The target is a toxin from Gammaproteobacteria, or possibly one domain of it: MSVTPFIRPLARQDMLDIWQYTCDKWGRRQADRYLRELAEKLSVLAGMPELGRAADYIFSGLRVYHFRHHIVLYQITATHIDIIRVLHERMDVTQHPLS

The starting antibody Fv, numbered sequentially along each chain, is: VH: EVQLVQSGAEVKKPGSSVKVSCKASGGGFSSAEYSWVRQAPGQGLEWMGGINLAFDTINYAQKFQGRVTITADESTSTAYMELSSLRSEDTAVYYCARLDLFDLDDEDVSWGQGTLVTVSS VL: NFMLTQPHSVSESPGKTVTISCTRSSGYIVLNSVYWYQQRPGSAPTTVIYRDNYRSSGVPDRFSGSIDSSSNSASLTISGLKTEDEADYYCQSYDSSPRATVFGGGTKLTVL

Folding the sequences together gives this model.
């Protein structure tokens, strides 16, 4: 299993949005810290893909991992993990596109 | 570190209204969610509603829809809950609870000390 | 919307281990973090576990939280039980549709 996660376009945009919200509220240093910690956890998740929990009610094979105030939605492939979305924990996962 | 201080106990007559305040200190106000939770004597915790200042939403439990109003004043860092058309069944301790939705160092829920509201007929 | 079901009461002797369950009736418990609150008689609730398994500041390490995806449940485990642990315990999670905070019915822990 690759230790590098694949970040899908919507997840990449989610991470930019997290940076912007955090920067607007607490400044650049905290925004950079949050994204660095998130990226670090995504690498851990890629090396230990079963850390997240199954969420098959959205669709088969979907997994979720809670990182602080956000939920990482991902799938496990034969060679790596795909990071589908990174949503705030108060968002309704079923109301957001997954592709 | 975050402290929530609520207004004092109140004795009310049936049919009147009560407005309970919850002043926050030691944390961000507009990045947090504030919930109102009541507990009747000998009963469990019952969520009434909440205001999410981070996403600018207000939600009420269906049981209280139409009788409860939740507001906030950023200038005083104070959340409010007003319950109208009071009945004796509304006698309870009313709590506010706070969760910051963005602060990396504030991931826990804080509780106010509670406000006893007695509705005597 | 969903309910969180807890046993009404549990009891155990000092020094033993007790587990309090919290079962989510529909949807998946893994989508919304579970919180555990302790309430002693006459006092406001205080948080003991946040985000499934993190202990709040000052909470002894004999308190732990866990999630079981297969039973759609959360658990609070208290080992080395002390008489001071006698309290009501509530689990709580968030329902994102409709947007609501959901509390379990509470569990009275008696230490005999």
């Amino acid at each position: 299993m690759s230790v590098t996660p694949f970040i899908r376009p919507l997840a990449r945009q989610d991470m930019l949005d997290i940076w912007q919200y955090t920067c607007d509220k607490w400044g650049r240093r905290q925004a950079d810290r949050y994204l660095r910690e998130l990226a670090e956890k995504l690498s851990v998740l890629a090396g230990m893909p079963e850390l997240g929990r199954a969420a098959d009610y959205i669709f088969s094979g979907l997994r979720v991992y809670h990182f602080r105030h956000h939920i990482v939605l991902y799938q496990i492939t034969a060679t790596h993990i795909d990071i589908i979305r990174v949503l705030h924990e108060r968002m309704d996962v079923t109301q957001h596109p997954l592709s | 570190e975050v402290q929530l201080v609520q207004s004092g106990a109140e004795v009310k007559k049936p049919g009147s209204s009560v407005k309970v305040s919850c002043k926050a200190s030691g944390g961000g106000f507009s990045s947090a969610e504030y919930s109102w939770v009541r507990q009747a004597p000998g009963q469990g915790l019952e969520w009434m509603g909440g205001i999410n200042l981070a996403f600018d939403t207000i939600n009420y439990a269906q049981k209280f829809q139409g009788r409860v109003t939740i507001t906030a004043d950023e200038s005083t860092s104070t959340a409010y809950m007003e319950l109208s058309s009071l009945r004796s069944e509304d006698t309870a301790v009313y709590y506010c609870a706070r969760l910051d939705l963005f602060d990396l160092d504030d991931e826990d829920v804080s509780w106010g000390q509670g406000t006893l509201v007695t509705v005597s007929s | 919307n969903f309910m969180l079901t807890q046993p009404h009461s549990v009891s155990e002797s000092p020094g033993k281990t007790v587990t309090i369950s919290c079962t989510r009736s529909s949807g998946y418990i893994v989508l919304n973090s579970v919180y555990w609150y302790q309430q002693r008689p006459g006092s406001a609730p205080t948080t003991v576990i946040y985000r499934d398994n993190y202990r709040s500041s000052g909470v002894p390490d004999r308190f732990s939280g866990s999630i079981d995806s297969s039973s759609n449940s959360a658990s609070l485990t208290i080992s080395g039980l002390k008489t001071e642990d006698e309290a009501d315990y509530y689990c709580q999670s968030y329902d994102s549709s409709p947007r609501a905070t959901v509390f379990g019915g509470g569990t009275k822990l008696t230490v005999l």

Nothing here has been measured: all structures and effects on binding are computed predictions.

Round 1. Would you keep the heavy-chain p.Phe55Ser + p.Phe102Leu variant or drop it?

Result: Drop it; predicted binding suffers badly, and the starting design remains the reference. There, both phenylalanines rest against target His88, and Phe102 also meets target Tyr21 and Trp26. The variant cannot be placed reliably, so lost aromatic packing is only a plausible explanation.

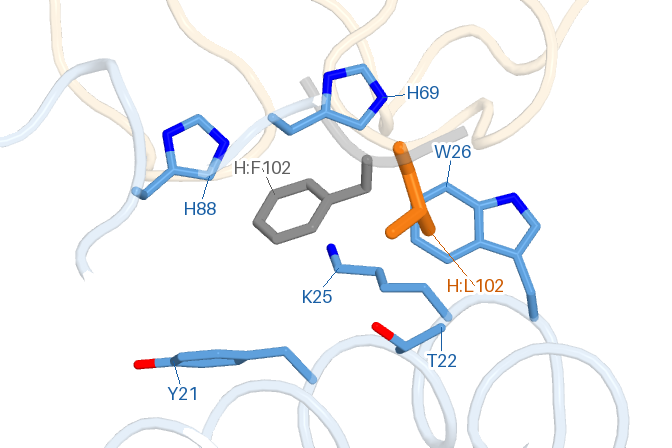
Heavy-chain p.Phe102Leu is overlaid on the reference pose, old side chain gray and new orange, with target Tyr21, Trp26 and His88 in blue. Dashes in these pictures mark polar contacts in a single prediction; the description keeps to bonds found in a majority of the models.

Round 2. If we make heavy-chain p.Phe55Gln + light-chain p.Val30Ile + p.Arg51Ile, do we lose affinity?

Result: No, predicted affinity is about the same, and the reference stays. Heavy-chain Gln55 leaves target His88, and light-chain Ile51 gives up arginine's hydrogen bonds and its salt bridge to target Glu89. Light-chain Ile30 shifts from target Arg53 to Ala55 and Val64, nonpolar packing that may offset those losses.

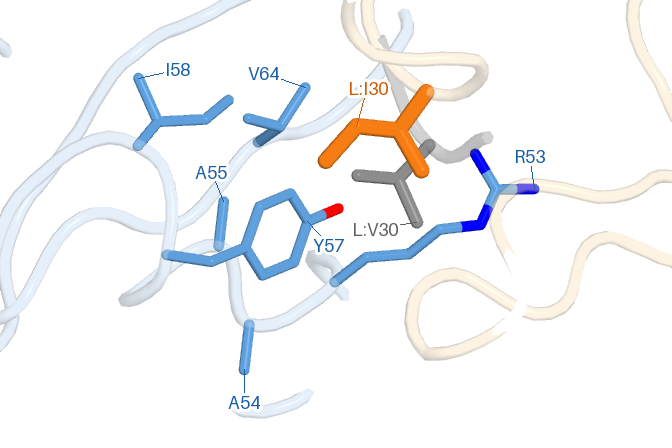
Light-chain p.Val30Ile is shown with target Arg53, Ala55 and Val64.

Round 3. Could you say whether heavy-chain p.Tyr34Phe + light-chain p.Leu31Tyr + p.Asn32Gln is favourable for binding?

Result: No, it is predicted to be very unfavourable, and no dependable pose emerges. In the reference, light-chain Leu31 nestles among target Ile58, Val64 and Val93, while the other two positions contribute little contact. Tyrosine may be too large and polar for that aliphatic patch.

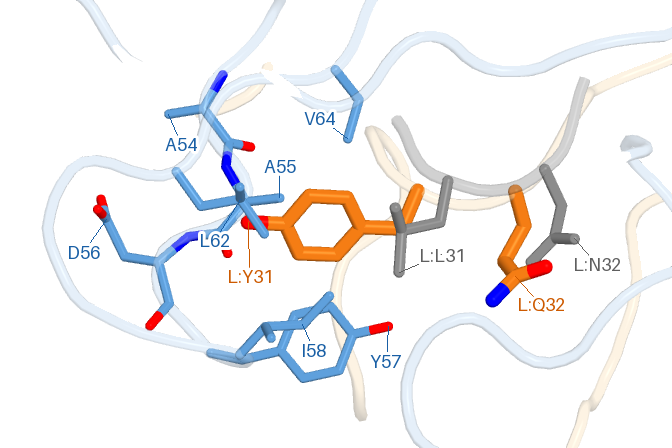
Light-chain p.Leu31Tyr + p.Asn32Gln is overlaid on the reference pose near target Tyr57, Ile58 and Val64.

Round 4. Is heavy-chain p.Leu99Arg + p.Phe102Trp + light-chain p.Tyr28Asp affinity-enhancing, affinity-reducing or neutral?

Result: Strongly affinity-reducing, by prediction. The pose is uncertain, and each substitution is suspect. Heavy-chain Arg99 could repel target Arg90, heavy-chain Trp102 could crowd the phenylalanine's site, and light-chain Asp28 lacks the ring that lay against target Tyr57.

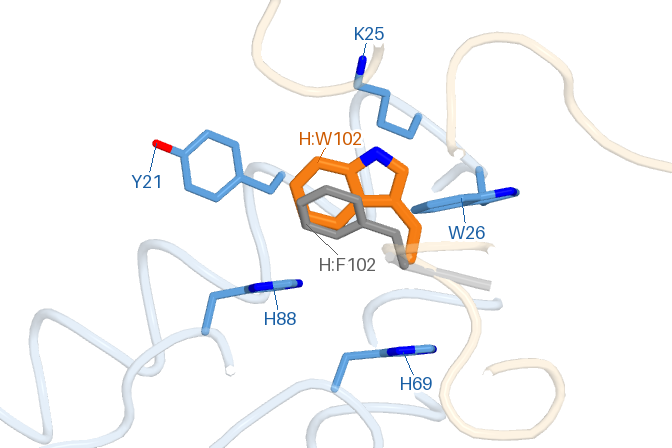
Heavy-chain p.Phe102Trp is overlaid on the reference pose beside target Tyr21, Trp26 and His88.

Round 5. True or false: heavy-chain p.Phe102Met + light-chain p.Tyr28Ser binds less tightly than the reference?

Result: True, much less tightly in the model. Both substitutions remove rings that lie against target aromatics. Flexible methionine and small serine probably replace those flat surfaces poorly, though no trustworthy pose confirms it.

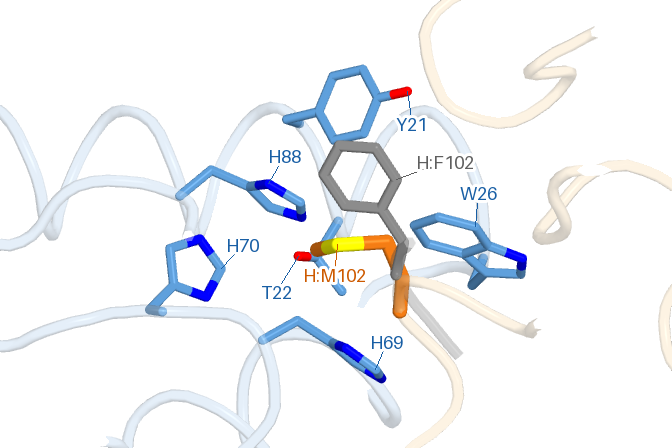
Heavy-chain p.Phe102Met is shown with target Tyr21, Trp26 and His88.

Round 6. Claim: heavy-chain p.Gly28Ile + p.Asp103Tyr + light-chain p.Asn53Glu binds about as well as the reference. True or false?

Result: False; it is predicted to bind far better and becomes the reference. Heavy-chain Tyr103 trades a backbone hydrogen bond to target His69 for packing against Gln30. From positions previously out of contact, heavy-chain Ile28 grazes target Trp26 and light-chain Glu53 approaches the oppositely charged target Arg53. Heavy-chain Ser30, Leu53 and Ala54 gain contacts around target Lys25 and Trp26, suggesting a closer fit to that helix, but no single substitution can take the credit.

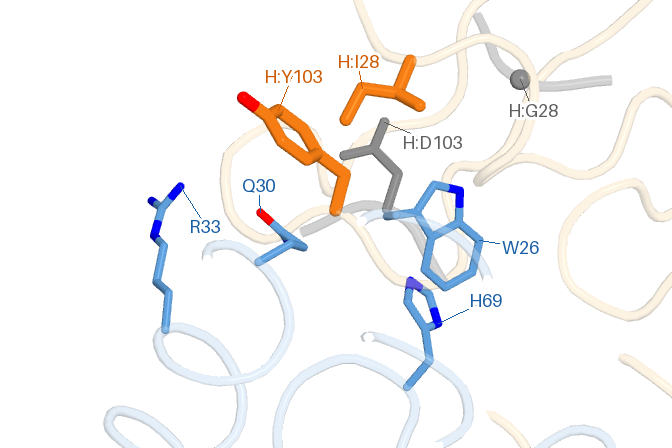
Heavy-chain p.Gly28Ile + p.Asp103Tyr is shown with target Trp26, Gln30 and His69.

Round 7. Would you keep the light-chain p.Asn32Ser + p.Ser96Ala variant or drop it?

Result: Keep it; predicted binding improves, making this the reference. Light-chain Ser32 loses asparagine's hydrogen bond to the backbone of target Glu89 and only brushes His66. Light-chain Ala96 sits against target Asp92 as serine did. These contacts do not explain the gain.

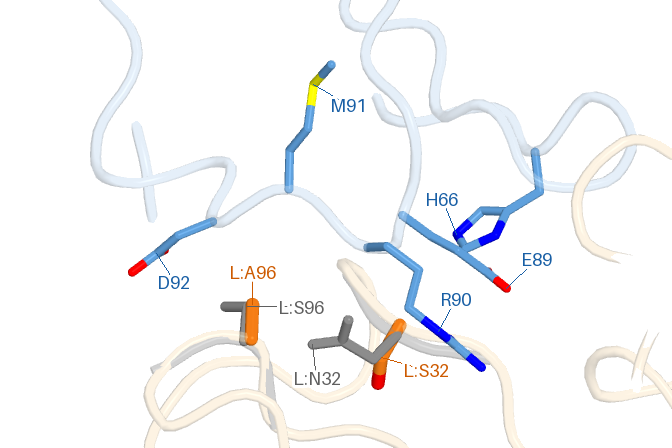
Light-chain p.Asn32Ser + p.Ser96Ala is shown with target His66, Glu89 and Asp92.

Round 8. If we make heavy-chain p.Tyr103Asp + p.Glu107Asp + light-chain p.Arg99Lys, do we lose affinity?

Result: No, we gain predicted affinity, and this becomes the reference. Heavy-chain Asp107 forms a salt bridge with target Arg68, which the preceding design's glutamate only skimmed, so the shorter acid may fit better. Heavy-chain Asp103 and light-chain Lys99 make marginal contacts. Reverting position 103 suggests that its tyrosine is not needed to sustain the earlier gain.

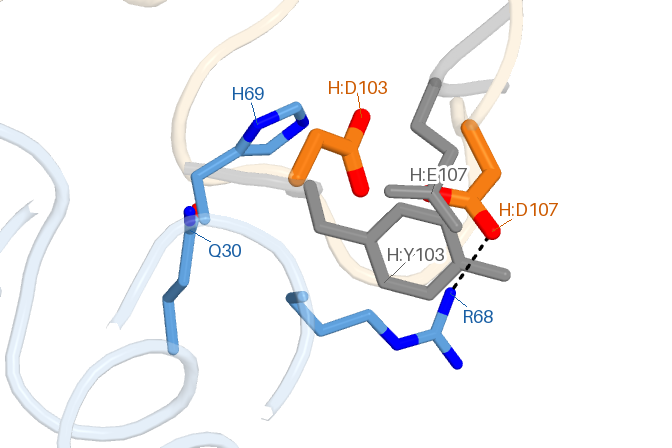
Heavy-chain p.Tyr103Asp + p.Glu107Asp is shown with target Gln30, Arg68 and His69.

Round 9. Could you say whether heavy-chain p.Ser31Ile + p.Phe55Trp + p.Asp100Ile is a favourable change?

Result: No, it is unfavourable in the model. All three positions keep their contacts, and heavy-chain Trp55 adds a hydrogen bond to target Tyr21. However, heavy-chain Ser30, Leu53 and Ala54 lose contacts with target Lys25 and Trp26, perhaps because the added bulk displaces their loops.

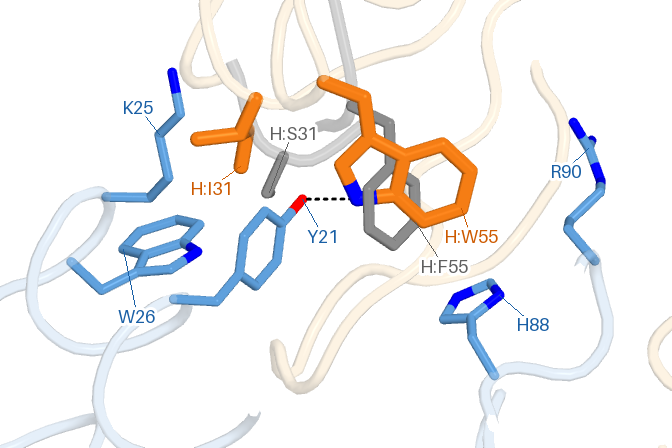
Heavy-chain p.Ser31Ile + p.Phe55Trp is shown with target Tyr21, Trp26 and His88.

Round 10. How would you classify heavy-chain p.Leu101Ile + p.Asp107Ala + light-chain p.Arg51Ser: affinity-enhancing, affinity-reducing or neutral?

Result: Sharply affinity-reducing, as computed, with no reliable pose. Alanine cannot keep the salt bridge to target Arg68, serine offers less surface to target Arg68 and His69, and isoleucine's branching may disturb the fit against target His88 and Arg90. Any of these could contribute.

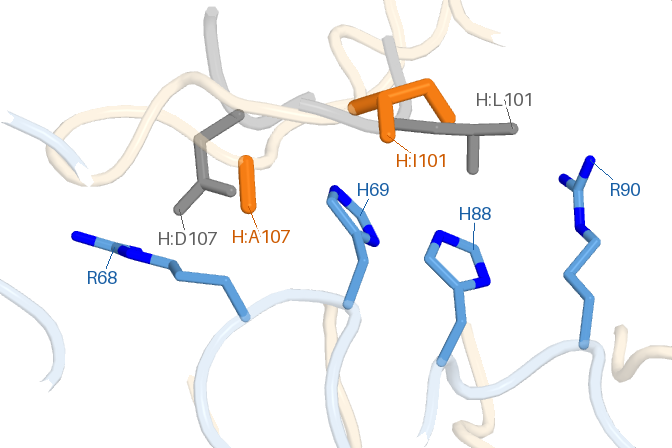
Heavy-chain p.Leu101Ile + p.Asp107Ala is shown with target Arg68, His88 and Arg90.

Round 11. True or false: light-chain p.Tyr35Asn + p.Lys99Gln binds less tightly than the reference?

Result: True; predicted binding is far weaker. Light-chain Gln99 gains a hydrogen bond to the backbone of target Arg90, while light-chain Asn35 loses tyrosine's faint contact with target His69 and Glu89. Heavy-chain contacts also rearrange, so the tyrosine may support the binding loops; the direct contacts hardly explain so large a fall.

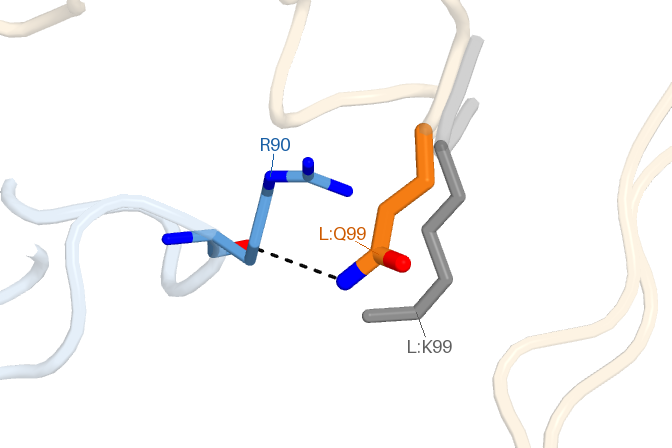
Light-chain p.Lys99Gln is shown with target Arg90.

Round 12. Claim: heavy-chain p.Leu101Tyr + light-chain p.Tyr28Leu and the reference bind about equally. True or false?

Result: False; the variant is predicted to bind worse. Heavy-chain Tyr101 reaches target Trp26, His69 and Arg90 but abandons leucine's packing and backbone hydrogen bond at His88. Heavy-chain Phe102 also loses target Tyr21. Light-chain Leu28 retains target Tyr57 and Ile58, making the bulky Tyr101 the likelier cause.

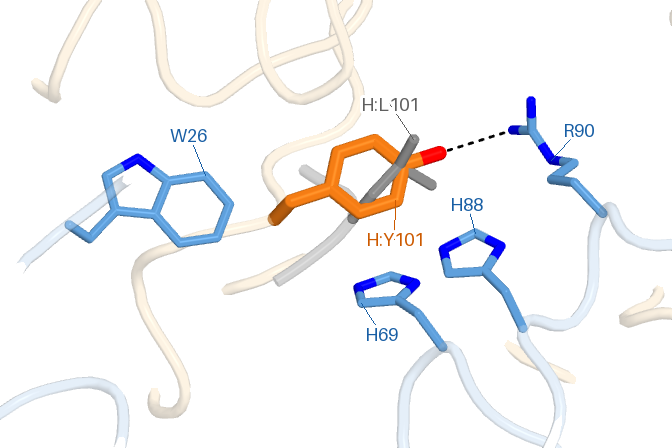
Heavy-chain p.Leu101Tyr is shown with target Trp26, His69, His88 and Arg90.

Round 13. Would you keep heavy-chain p.Ala54Trp + light-chain p.Tyr35Asn + p.Asp52Glu or drop it?

Result: Drop it; modelled binding suffers greatly, and the pose is unresolved. Tryptophan may not fit where alanine meets target Trp26, and glutamate may misalign the salt bridge to target Arg53. Light-chain Asn35 is also shared with the poor variant of round 11.

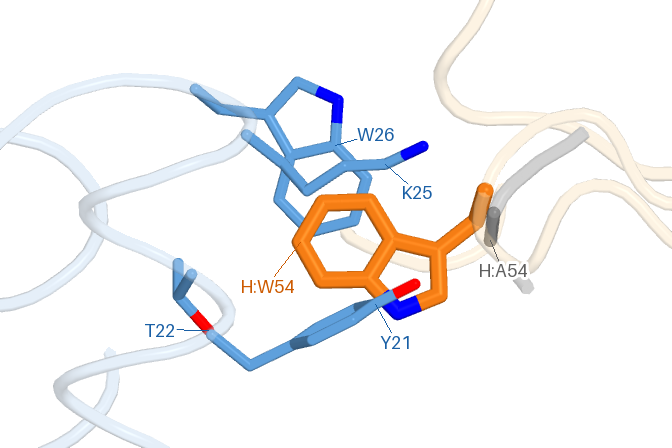
Heavy-chain p.Ala54Trp is overlaid on the reference pose near target Tyr21, Lys25 and Trp26.

Round 14. If we make light-chain p.Ser32Arg + p.Ser33Arg + p.Tyr94Trp, do we lose affinity?

Result: Yes, predicted affinity falls steeply. Both arginines hydrogen-bond to the target backbone, light-chain Arg33 turns serine's hydrogen bond with target Glu89 into a salt bridge, and light-chain Trp94 stays against target Arg90. These contacts do not account for the loss; burying two large charged groups may cost more than the bonds repay.

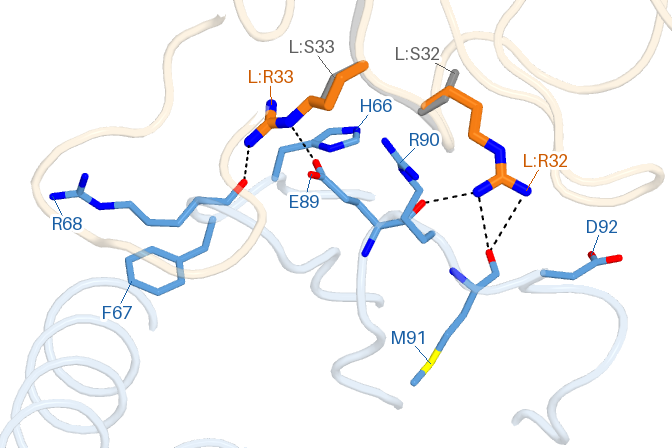
Light-chain p.Ser32Arg + p.Ser33Arg is shown with target His66, Arg68, Glu89 and Met91.

Round 15. Is heavy-chain p.Ser30Met + p.Leu99His + light-chain p.Leu31Met favourable for binding?

Result: No, the prediction is highly unfavourable, without a credible pose. Heavy-chain Met30 lacks the hydroxyl that bonds to target Trp26. Replacing the leucines may also spoil heavy-chain packing at target His69 and light-chain packing at target Ile58, Val64 and Val93.

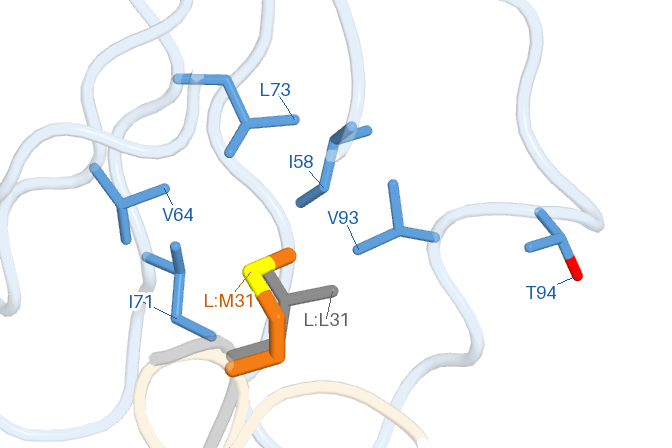
Light-chain p.Leu31Met is shown with target Ile58, Val64 and Val93.

Round 16. Is heavy-chain p.Asn52Asp + p.Leu101Gln + p.Asp107Glu affinity-enhancing, affinity-reducing or neutral?

Result: Affinity-reducing, by prediction. Heavy-chain Asp52 remains peripheral, and Glu107 keeps the salt bridge to target Arg68. Heavy-chain Gln101 holds target His88, but neither it nor heavy-chain Phe55 now lies against target Arg90. A polar amide may suit that surface less well than leucine.

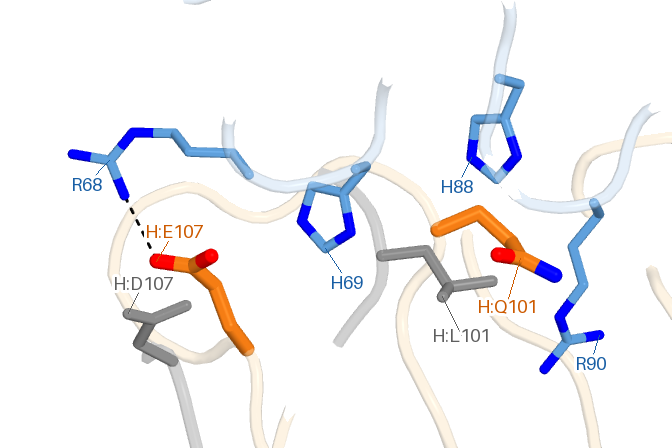
Heavy-chain p.Leu101Gln + p.Asp107Glu is shown with target Arg68, His88 and Arg90.

Round 17. True or false: light-chain p.Arg51Val + p.Asp52Trp binds less tightly than the reference?

Result: True, far less tightly in the model. Both new side chains meet target His66, but valine loses packing against target Arg68 and His69, and tryptophan replaces the salt bridge to target Arg53 with packing. A new bridge from light-chain Glu53 to that arginine apparently does not compensate.

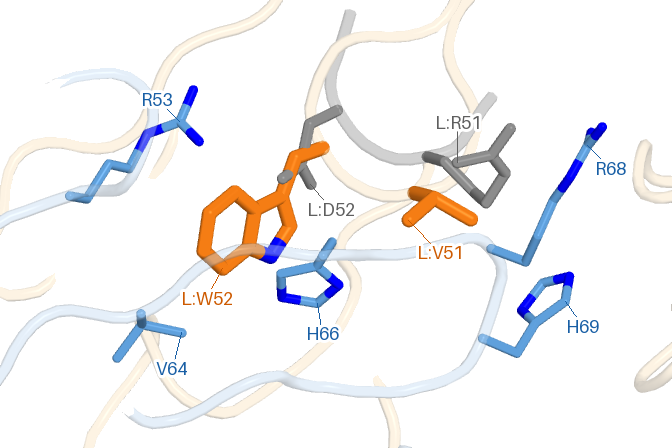
Light-chain p.Arg51Val + p.Asp52Trp is shown with target Arg53, His66 and Arg68.

Round 18. Claim: heavy-chain p.Ser31Gly + p.Phe102Arg + light-chain p.Leu31Ile binds about as well as the reference. True or false?

Result: False; predicted binding is far worse. Heavy-chain Arg102 keeps target Trp26 but loses Tyr21, His70 and His88, and heavy-chain Leu101 also releases His88. Heavy-chain Gly31 only grazes target Trp26, while light-chain Ile31 exchanges target Val64 for Ile71. Putting a charge in the aromatic site is the likeliest cause, though it is not tested alone.

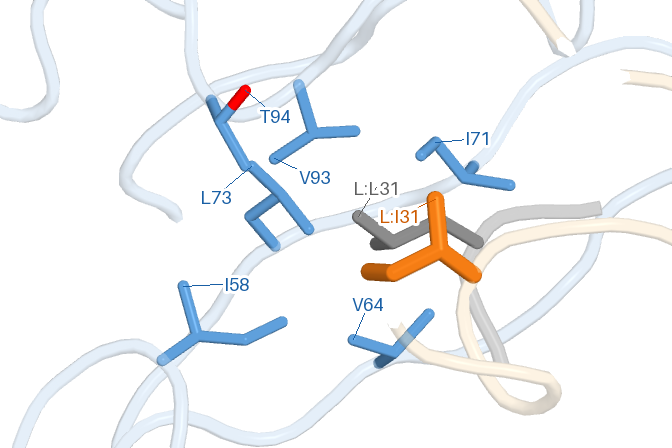
Light-chain p.Leu31Ile is shown with target Ile58, Val64, Ile71 and Val93.

The best design overall is the round 8 variant, predicted to bind far better than the start. It carries heavy-chain p.Gly28Ile + p.Glu107Asp and light-chain p.Asn32Ser + p.Asn53Glu + p.Ser96Ala + p.Arg99Lys.

Its sequence is: VH: EVQLVQSGAEVKKPGSSVKVSCKASGGIFSSAEYSWVRQAPGQGLEWMGGINLAFDTINYAQKFQGRVTITADESTSTAYMELSSLRSEDTAVYYCARLDLFDLDDDDVSWGQGTLVTVSS VL: NFMLTQPHSVSESPGKTVTISCTRSSGYIVLSSVYWYQQRPGSAPTTVIYRDEYRSSGVPDRFSGSIDSSSNSASLTISGLKTEDEADYYCQSYDASPKATVFGGGTKLTVL

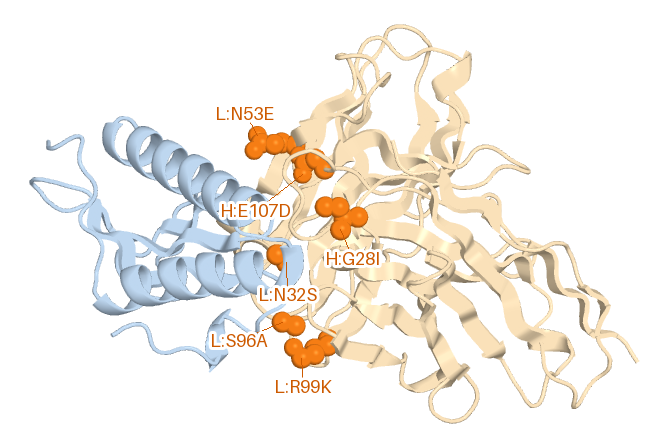
The whole final complex is shown with the target pale blue, the binder pale orange and side chains that differ from the start as orange spheres.

The predictions favour closely fitting hydrophobic side chains surrounded by acids, although the grouped substitutions make each position's role an inference. Heavy-chain Phe102 supplies a ring for target Tyr21, Trp26, His70 and His88, while heavy-chain Leu101 covers target His88 and Arg90. Light-chain Leu31 suits the aliphatic patch of target Ile58, Val64 and Val93, with light-chain Tyr28 against target Tyr57. Heavy-chain Glu33, Asp56, Asp105 and Asp107 pair with target Arg90, Lys25, Arg33 and Arg68 respectively, and light-chain Asp52 pairs with target Arg53.

They also favour small side chains at heavy-chain 30, 31 and 54 and light-chain 32 and 33, and keeping light-chain Tyr35. They argue against replacing heavy-chain Leu101, Phe102 or light-chain Leu31, even with similar residues, against removing the acids at heavy-chain 107 and light-chain 52, and against adding bulk or positive charge at the small positions merely to gain a hydrogen bond.